# Designing a nanobody against a Hymenobacter helical surface

The target is a Hymenobacter protein annotated as a viral A-type inclusion protein, or possibly one domain of it. The binding site lies on helices, where small and nonpolar residues sit among arginines and glutamates.

Target sequence: MLLACQSTPEQSPTGGPAPENTRAAVLQHHDALMARLNGLVQEQLRSKGQLKTLARDTAPEALRRPEARRLRRLLGGLRAAEEAMMTWMHQYQEPDTARLTAHQYEDFWATEAEELRALDRLMSQALDSARTVR

Starting nanobody: QVQLVESGGGLVQPGGSLRLSCAASGRSFRFYIINWVRQPPGKGLEWVSGIGPGGDFTTYADSVEGRFTIIRDNDKKMVYLQMTSLKTEDTAVYYCAKGAFFFTVDDLDYEGQGTQVTVSS

Predicted structure:
């Protein structure tokens, strides 16, 4: 019985990395997320515009306050998704294969793959929330 | 992936202060939105506060705004809820929860046992 104390890493039947955890797959996933970044920026601009319109609205505060709160939360979520994506890009460093074992190299890319999946969930749900508010 | 464990609850008098802690595990913590939710005795869950991945964006339920402060430390993988001016209606089991967005309790993922906060004279 081997080490089974933590969650077991995904591995292919041949012992190599799962297809989604390779360098090529990670960078392709990153590029796909970067292609959606403009959508985050456009929804931020839209939400800011809606807040400005609401600030000039003559409706009673009791009606405007819940909508303003919803728009601020949406804007915050959209900004958070953009900032998280930019953070991943700024911290990314190509691993030095001369200093890593094969397992460490695989673990590096598996970690980056999970981080991009978390970013994907964050970005997608922020954009979906923007559609729901429309 | 990311697991969350709550601590720091206790018995406190009205007007008192208490700081809850949420310890995270997992490498992707810095990319999760983290929320506090609570369950008052005999009632359903209610959302309390949320904090974005970078820690700069925070939101609060109307009932706690101005009294509670949510903070995160991504290096230590911690989220805190600093509670002040506590009231008897703040009595509840408090959970920290991961979620993709902080709109309702229905979309939140929480796994811990929670931490009991009791506000009583």
């Amino acid at each position: 019985m081997l080490l089974a104390c933590q969650s077991t890493p995904e591995q292919s039947p041949t012992g190599g990395p799962a297809p989604e955890n390779t360098r090529a797959a990670v960078l392709q996933h990153h590029d796909a997320l970067m292609a959606r970044l403009n959508g985050l920026v456009q929804e931020q601009l839209r939400s800011k515009g809606q807040l400005k319109t609401l600030a000039r609205d003559t409706a009673p505060e009791a009606l405007r306050r819940p909508e303003a709160r919803r728009l601020r939360r949406l804007l915050g979520g959209l900004r958070a998704a953009e900032e998280a994506m930019m953070t991943w890009m700024h911290q990314y460093q190509e691993p030095d294969t001369a200093r890593l074992t094969a397992h460490q190299y695989e673990d590096f890319w598996a970690t980056e793959a999970e981080e991009l999946r978390a970013l994907d969930r964050l970005m997608s749900q922020a954009l979906d929330s923007a559609r729901t508010v429309r | 992936q990311v697991q969350l464990v709550e601590s720091g609850g206790g018995l406190v008098q009205p007007g008192g202060s208490l700081r809850l802690s949420c310890a995270a595990s997992g490498r992707s913590f810095r990319f999760y939105i983290i929320n506090w939710v609570r369950q008052p005795p005999g009632k359903g869950l209610e959302w309390v506060s949320g904090i974005g991945p970078g820690g700069d964006f925070t939101t609060y339920a109307d009932s706690v705004e101005g009294r509670f402060t949510i903070i995160r430390d991504n290096d230590k993988k911690m989220v805190y809820l600093q509670m002040t001016s506590l009231k008897t209606e703040d009595t509840a089991v408090y959970y920290c929860a991961k979620g993709a967005f902080f709109f309702t309790v229905d979309d939140l993922d929480y796994e811990g046992q929670g931490t009991q906060v009791t506000v009583s004279s």

All structures and binding effects described here come from computation, and none has been measured. Numbering is sequential along each chain, with no antibody scheme. Each mutant is made from, and compared with, the working design, meaning the best binder so far. Edited residues always belong to the binder.

## The binding loops and the helical face

What happens with Arg27 to Tyr and Arg30 to Gly in the first binding loop, plus Phe101 to Tyr in the third? Arg27 hydrogen-bonds to target Thr111, Arg30 engages target Gln91 and Glu115, and Phe101 rests on target Gly77. The predicted effect is strongly negative. The binder cannot be placed reliably, so lost arginine interactions are only a possible cause.

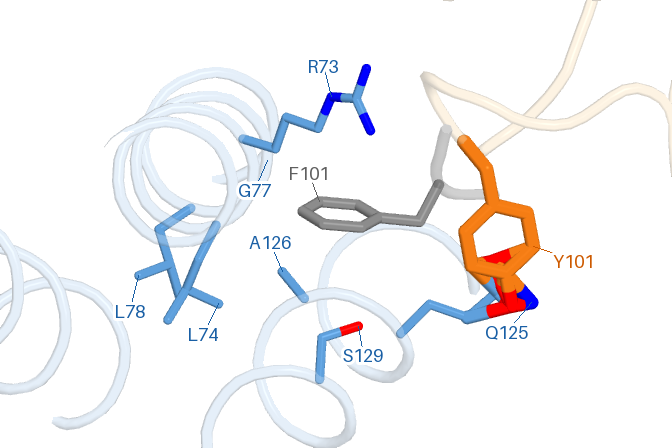
Phe101 to Tyr is shown near target Arg73, Gly77 and Gln125, with the old side chain gray, the new one orange and target residues blue. Here and below, any dashes link polar atoms that lie close in one sampled model; only those that persist from model to model count as bonds in the text.

How do Tyr32 to Arg and, in the second loop, Phe57 to Tyr fare? Tyr32 hydrogen-bonds to target Arg121, while Phe57 covers target Gly76. This mutant is predicted to diminish binding. Tyr57 keeps its contact, but Arg32 puts a positive charge beside target Arg121, and repulsion may outweigh the contacts gained elsewhere.

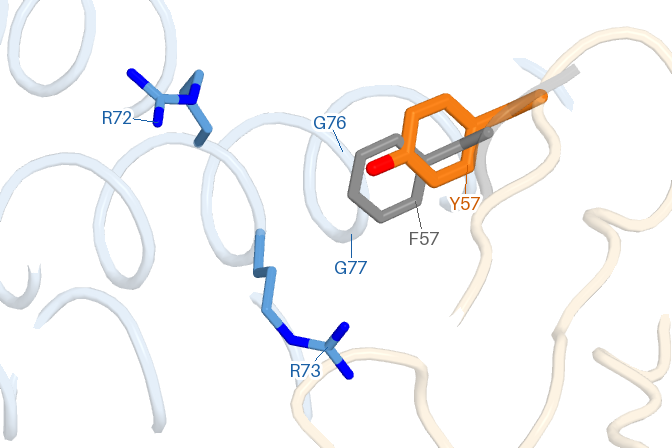
Phe57 to Tyr, with target Arg72, Arg73, Gly76 and Gly77.

What if Arg27 to Leu accompanies Phe101 to Tyr? The original residues touch target Thr111 and Gly77, respectively. The pair is predicted to diminish binding greatly, and again no dependable arrangement emerges. Keeping binder Arg30 is evidently not enough to offset these edits.

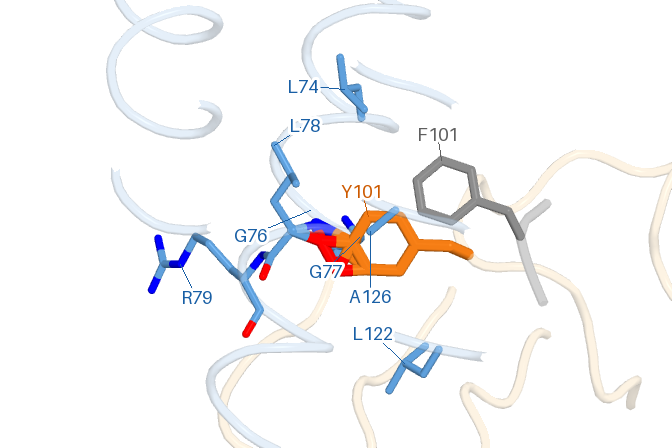
Phe101 to Tyr, with target Leu74, Gly77 and Leu122.

What comes of Phe31 to Leu, Asp56 to Ser and Asp107 to Ser? Phe31 nestles among target Ala84, Trp88, Glu115 and Leu119. Asp56 lies near the similarly charged target Glu83, and binder Asp107 has no lasting contact. The predicted effect is large and negative. The binder's placement is uncertain, but losing the aromatic ring could cost more than easing charge repulsion returns.

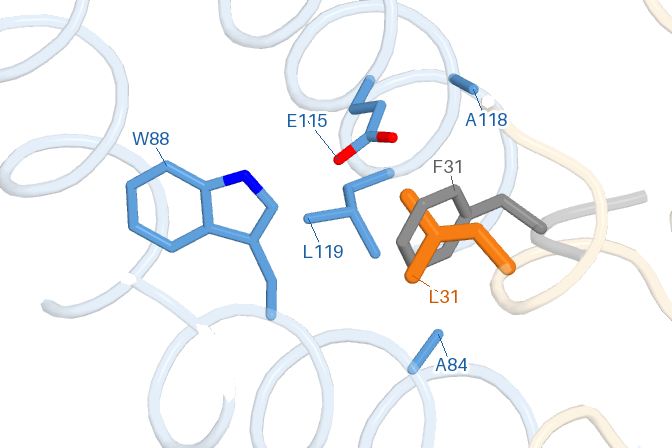
Phe31 to Leu, with target Ala84, Trp88 and Leu119.

How does Phe31 to Trp behave alongside Phe101 to Tyr? Phe31 occupies the patch around target Trp88, and Phe101 meets target Gly77. Here the predicted effect is negative, with no trustworthy complex to inspect. Tyr101 recurs in mutants that cannot be placed, making it a suspect, although its effect is not isolated.

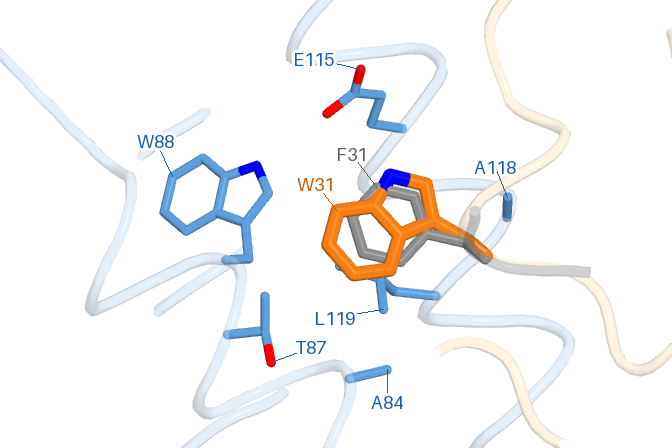
Phe31 to Trp, with target Ala84, Thr87, Trp88 and Leu119.

## Around target Ala80 and Leu122

What follows from Ile33 to Trp and Phe103 to Leu? Ile33 leans on target Leu122, while Phe103 only grazes target Arg73 and Ser129. Predicted binding is essentially unchanged, so the starting nanobody remains the working design. Trp33 reaches target Gly77 as well as Leu122, but binder Phe101 and Phe102 lose contacts. The gains and losses may cancel.

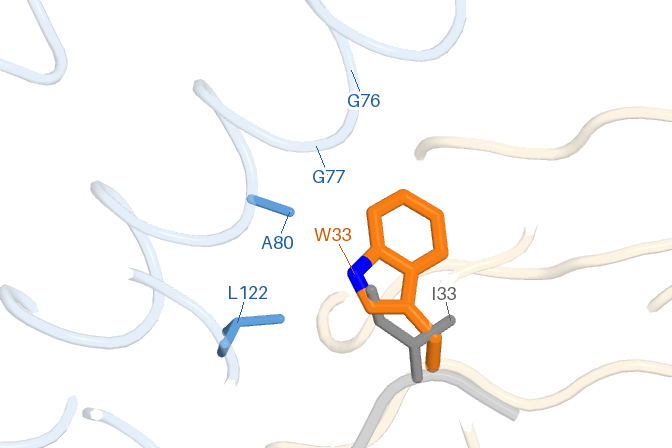
Ile33 to Trp, with target Gly77, Ala80 and Leu122.

What do Tyr32 to Trp, Gly52 to Asp and Pro53 to Asn do together? Tyr32 hydrogen-bonds to target Arg121, Gly52 has no regular partner, and Pro53 sits against target Ala80. They are predicted to boost binding greatly, and all three enter the working design.

Trp32 spreads over target Ala118, Arg121 and Leu122, and Asn53 hydrogen-bonds to the backbone of target Ala80. Binder Arg27 trades its hydrogen bond for salt bridges to target Glu112 and Glu115. Broader nonpolar contact and better charge pairing plausibly outweigh placing Asp52 near the acidic target Glu83, though no single edit can take the credit.

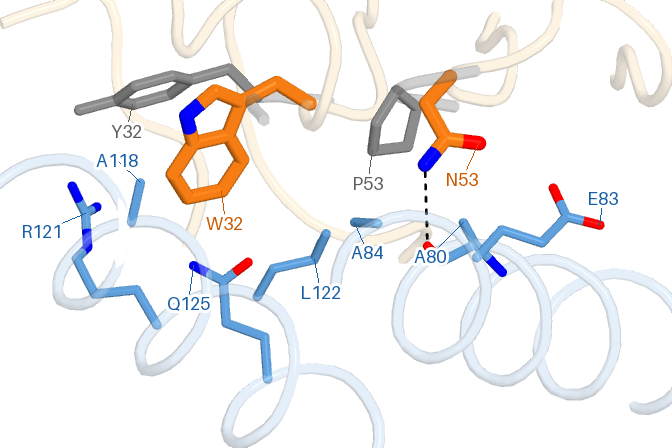
Tyr32 to Trp and Pro53 to Asn, with target Ala80, Ala118, Arg121 and Leu122.

## The flanks of the site

Where do Phe31 to Leu and Thr104 to Asn lead? Phe31 now contacts target Ala84, Thr87, Trp88, Glu115 and Leu119, whereas Thr104 has no consistent contact. The predicted effect is strongly negative. Leu31 falls short of target Trp88 and Leu119, and Asn104 remains unengaged. The smaller side chain probably leaves this largely nonpolar patch underfilled.

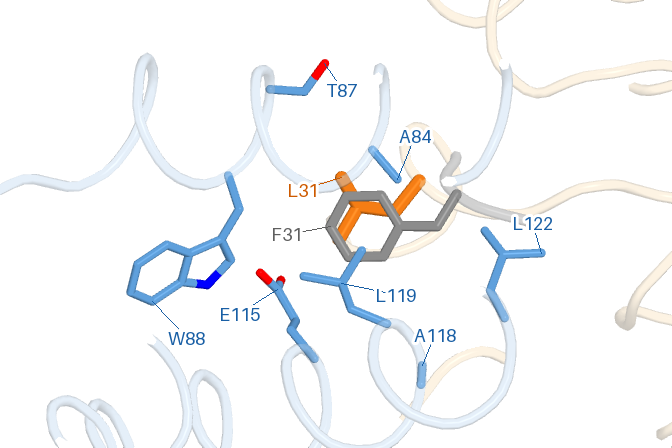
Phe31 to Leu, with target Ala84, Thr87, Trp88 and Leu119.

What about Arg27 to Lys, Phe57 to Tyr and Phe102 to Tyr? Arg27 pairs with target Glu112 and Glu115, Phe57 lies along target Arg72, Arg73 and Gly76, and Phe102 meets target Gln125 and Ser129. These edits are predicted to diminish binding sharply. Lys27 loses the salt bridges, Tyr57 leaves target Arg72, and Tyr102 shifts toward target Arg73 and Leu74. Charge alone may not replace arginine's broad hydrogen-bonding tip, though the tyrosines could share the blame.

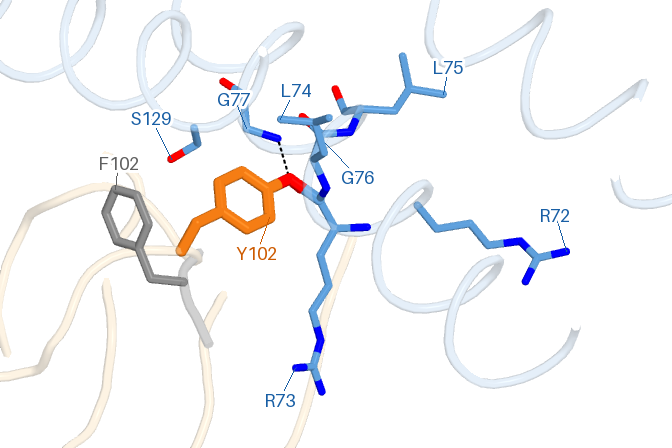
Phe102 to Tyr, with target Arg73, Leu74 and Ser129.

How does the binder respond to Asn53 to Pro and Phe103 to Gly? Asn53 bonds to the backbone of target Ala80, and Phe103 now touches target Arg70 and Val133. The predicted effect is positive, and both edits are carried forward.

The restored Pro53 contacts target Ala80 without the hydrogen bond, and Gly103 merely brushes target Arg73. Binder Ala100 gains target Leu122, and binder Phe102 takes over from Phe101 against target Arg73 and Gly76. Proline may steady the second loop, or glycine may let the third settle differently.

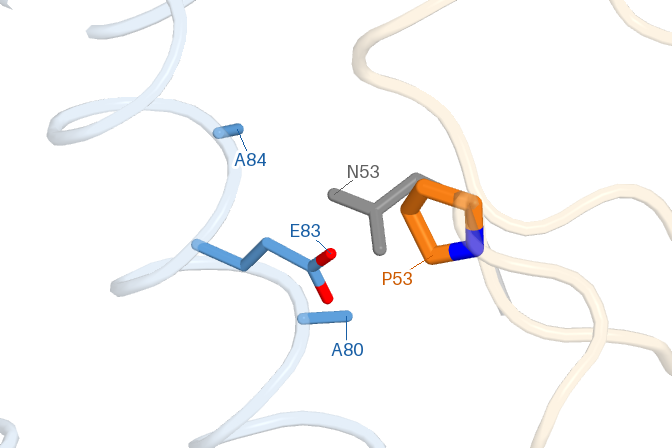
Asn53 to Pro, with target Ala80, Glu83 and Ala84.

## The nonpolar contacts and their neighbours

What results from Ser28 to His with Ile33 to Met? Ser28 skims target Glu115 and Ala118, and Ile33 now rests on target Ala80. The mutant is predicted to diminish binding greatly. His28 presses on target Glu115, and Met33 adds target Gly77 and Leu122. However, binder Arg27 loses target Glu115 and binder Trp32 loses target Leu122, suggesting that the new contacts displace more valuable ones.

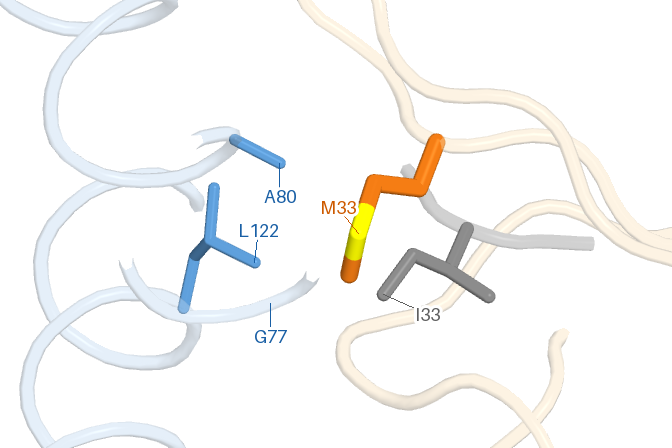
Ile33 to Met, with target Gly77, Ala80 and Leu122.

What is the effect of Phe57 to Leu and Phe101 to Met? Phe57 covers target Arg73 and Gly76, while Phe101 now hardly reaches target Ser129. A large negative effect is predicted. Met101 sits closer against that serine, but Leu57 retains only target Gly76. A flat ring may be better at spanning the glycine and the nearby arginine.

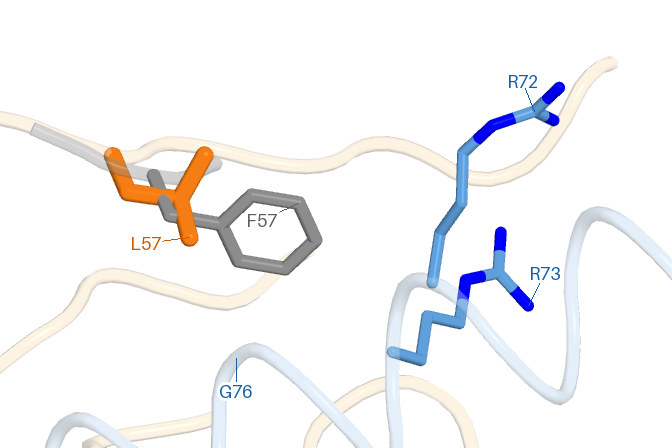
Phe57 to Leu, with target Arg72, Arg73 and Gly76.

How do Ser28 to Val and Phe31 to Trp compare with the working design? Ser28 lightly touches target Glu115 and Ala118, and Phe31 fills the patch beside target Trp88. The predicted effect is about neutral, and neither edit is kept. Val28 meets target Glu114 and Glu115, while Trp31 preserves all of phenylalanine's partners. Either ring seems to fit, which hints that Tyr101 hurt the earlier Trp31 mutant, although the surrounding sequence differs.

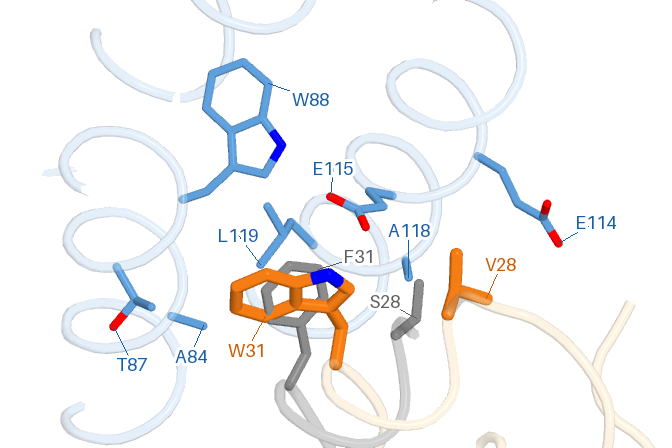
Phe31 to Trp and Ser28 to Val, with target Trp88, Glu114, Glu115 and Leu119.

What changes with Ile33 to Val and Asp109 to Tyr? Ile33 contacts target Ala80, and Asp109 is just within reach of target Arg121. The combination is predicted to diminish binding sharply. Val33 only grazes target Ala80 and Leu122, as Tyr109 does target Gln125. Looser packing or a lost charge attraction may contribute, but the contacts do not explain so large a drop.

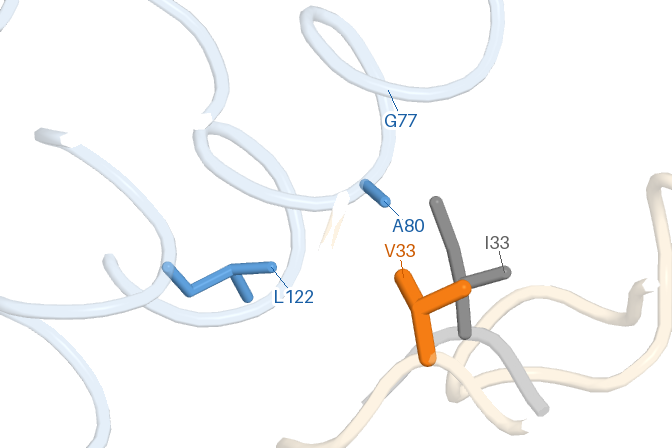
Ile33 to Val, with target Gly77, Ala80 and Leu122.

## The first loop and the acidic patch

What do Arg30 to His, Pro53 to Met and Gly54 to Asn bring? Arg30 hydrogen-bonds to target Gln91 and forms a salt bridge with target Glu115. Pro53 touches target Ala80, and Gly54 skirts target Glu83. The predicted effect is strongly negative.

Met53 reaches target Glu83, Ala84 and Thr87, and Asn54 hydrogen-bonds to that glutamate. Yet His30 scarcely meets target Gln91, and binder Arg27 also loses its salt bridges. The lost charge pairing probably outweighs the second loop's gains.

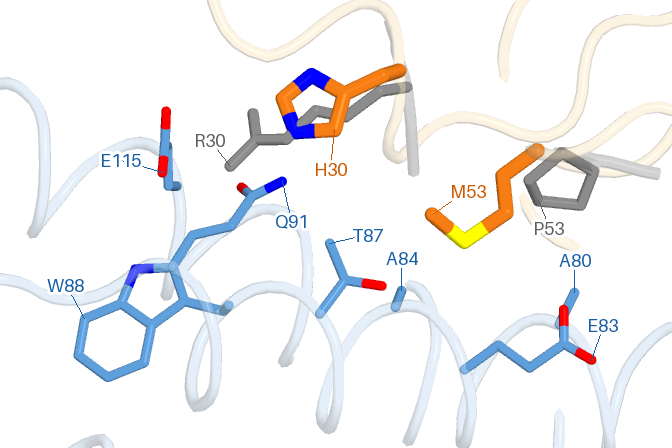
Arg30 to His and Pro53 to Met, with target Glu83, Thr87, Gln91 and Glu115.

What if Arg27 to Phe is paired with Phe31 to Asn? Arg27 bridges target Glu112 and Glu115, and Phe31's partners include target Trp88 and Leu119. This pair is predicted to diminish binding greatly. No reliable binding geometry appears, plausibly because salt bridges and aromatic packing are given up together.

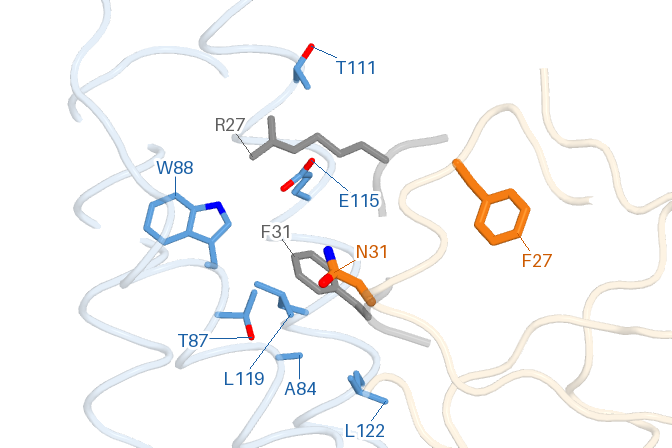
Phe31 to Asn and Arg27 to Phe, with target Trp88, Thr111, Glu115 and Leu119.

How do Arg27 to Tyr and Arg30 to Ile fare? Both arginines pair with target Glu115, and they also reach target Glu112 and Gln91, respectively. The predicted effect is large and negative. Tyr27 lies against target Thr111 and Glu114, while Ile30 only brushes target Thr87 and Gln91. Uncharged side chains appear to be poor substitutes on this acidic surface.

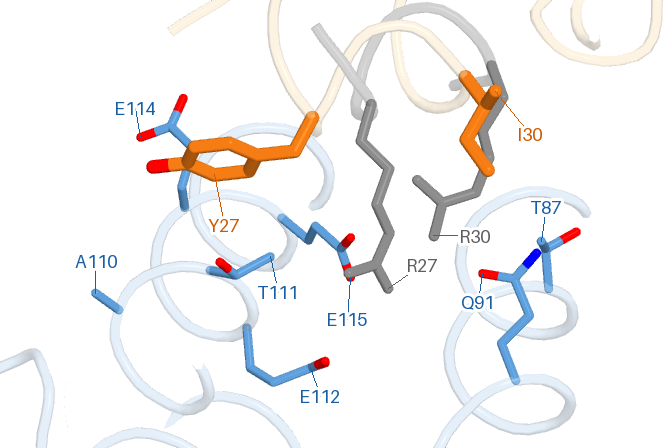
Arg27 to Tyr and Arg30 to Ile, with target Gln91, Thr111, Glu112 and Glu115.

## The whole interface

The best design overall differs from the start by Tyr32 to Trp, Gly52 to Asp and Phe103 to Gly. Together, these edits are predicted to boost binding greatly.

Final nanobody: QVQLVESGGGLVQPGGSLRLSCAASGRSFRFWIINWVRQPPGKGLEWVSGIDPGGDFTTYADSVEGRFTIIRDNDKKMVYLQMTSLKTEDTAVYYCAKGAFFGTVDDLDYEGQGTQVTVSS

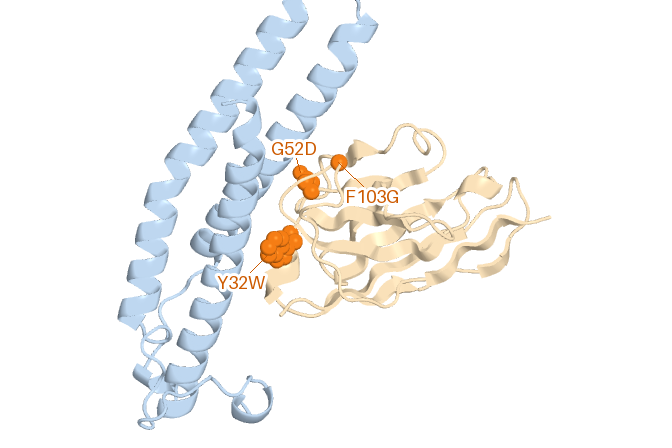
The final complex shows the target in pale blue, the binder in pale orange and side chains that differ from the start as orange spheres.

Because the edits come in groups, preferences at single positions are inferences. The predictions favor arginines at binder positions 27 and 30, facing target Glu112, Glu115 and Gln91. They favor an aromatic ring at 31 against target Trp88 and Leu119, and tryptophan at 32 over target Ala118 and Leu122, while binder Ile33 and Pro53 cover target Ala80.

At the other end, the favored arrangement sets binder Phe57 and Phe102 against target Arg73 and Gly76, with a flexible glycine at 103. Binder Ala100 tucks against target Leu122, Gln125 and Ala126. Binder Trp47, Thr59 and Tyr60 also engage target Arg73, and binder Asp62 pairs with target Arg69, though no edit tests these supporting residues.

The predictions argue against replacing either first-loop arginine, shrinking position 31, placing a positive charge at 32 and, more tentatively, using tyrosine at 101. They also disfavor added contacts that come at the expense of the first loop's salt bridges.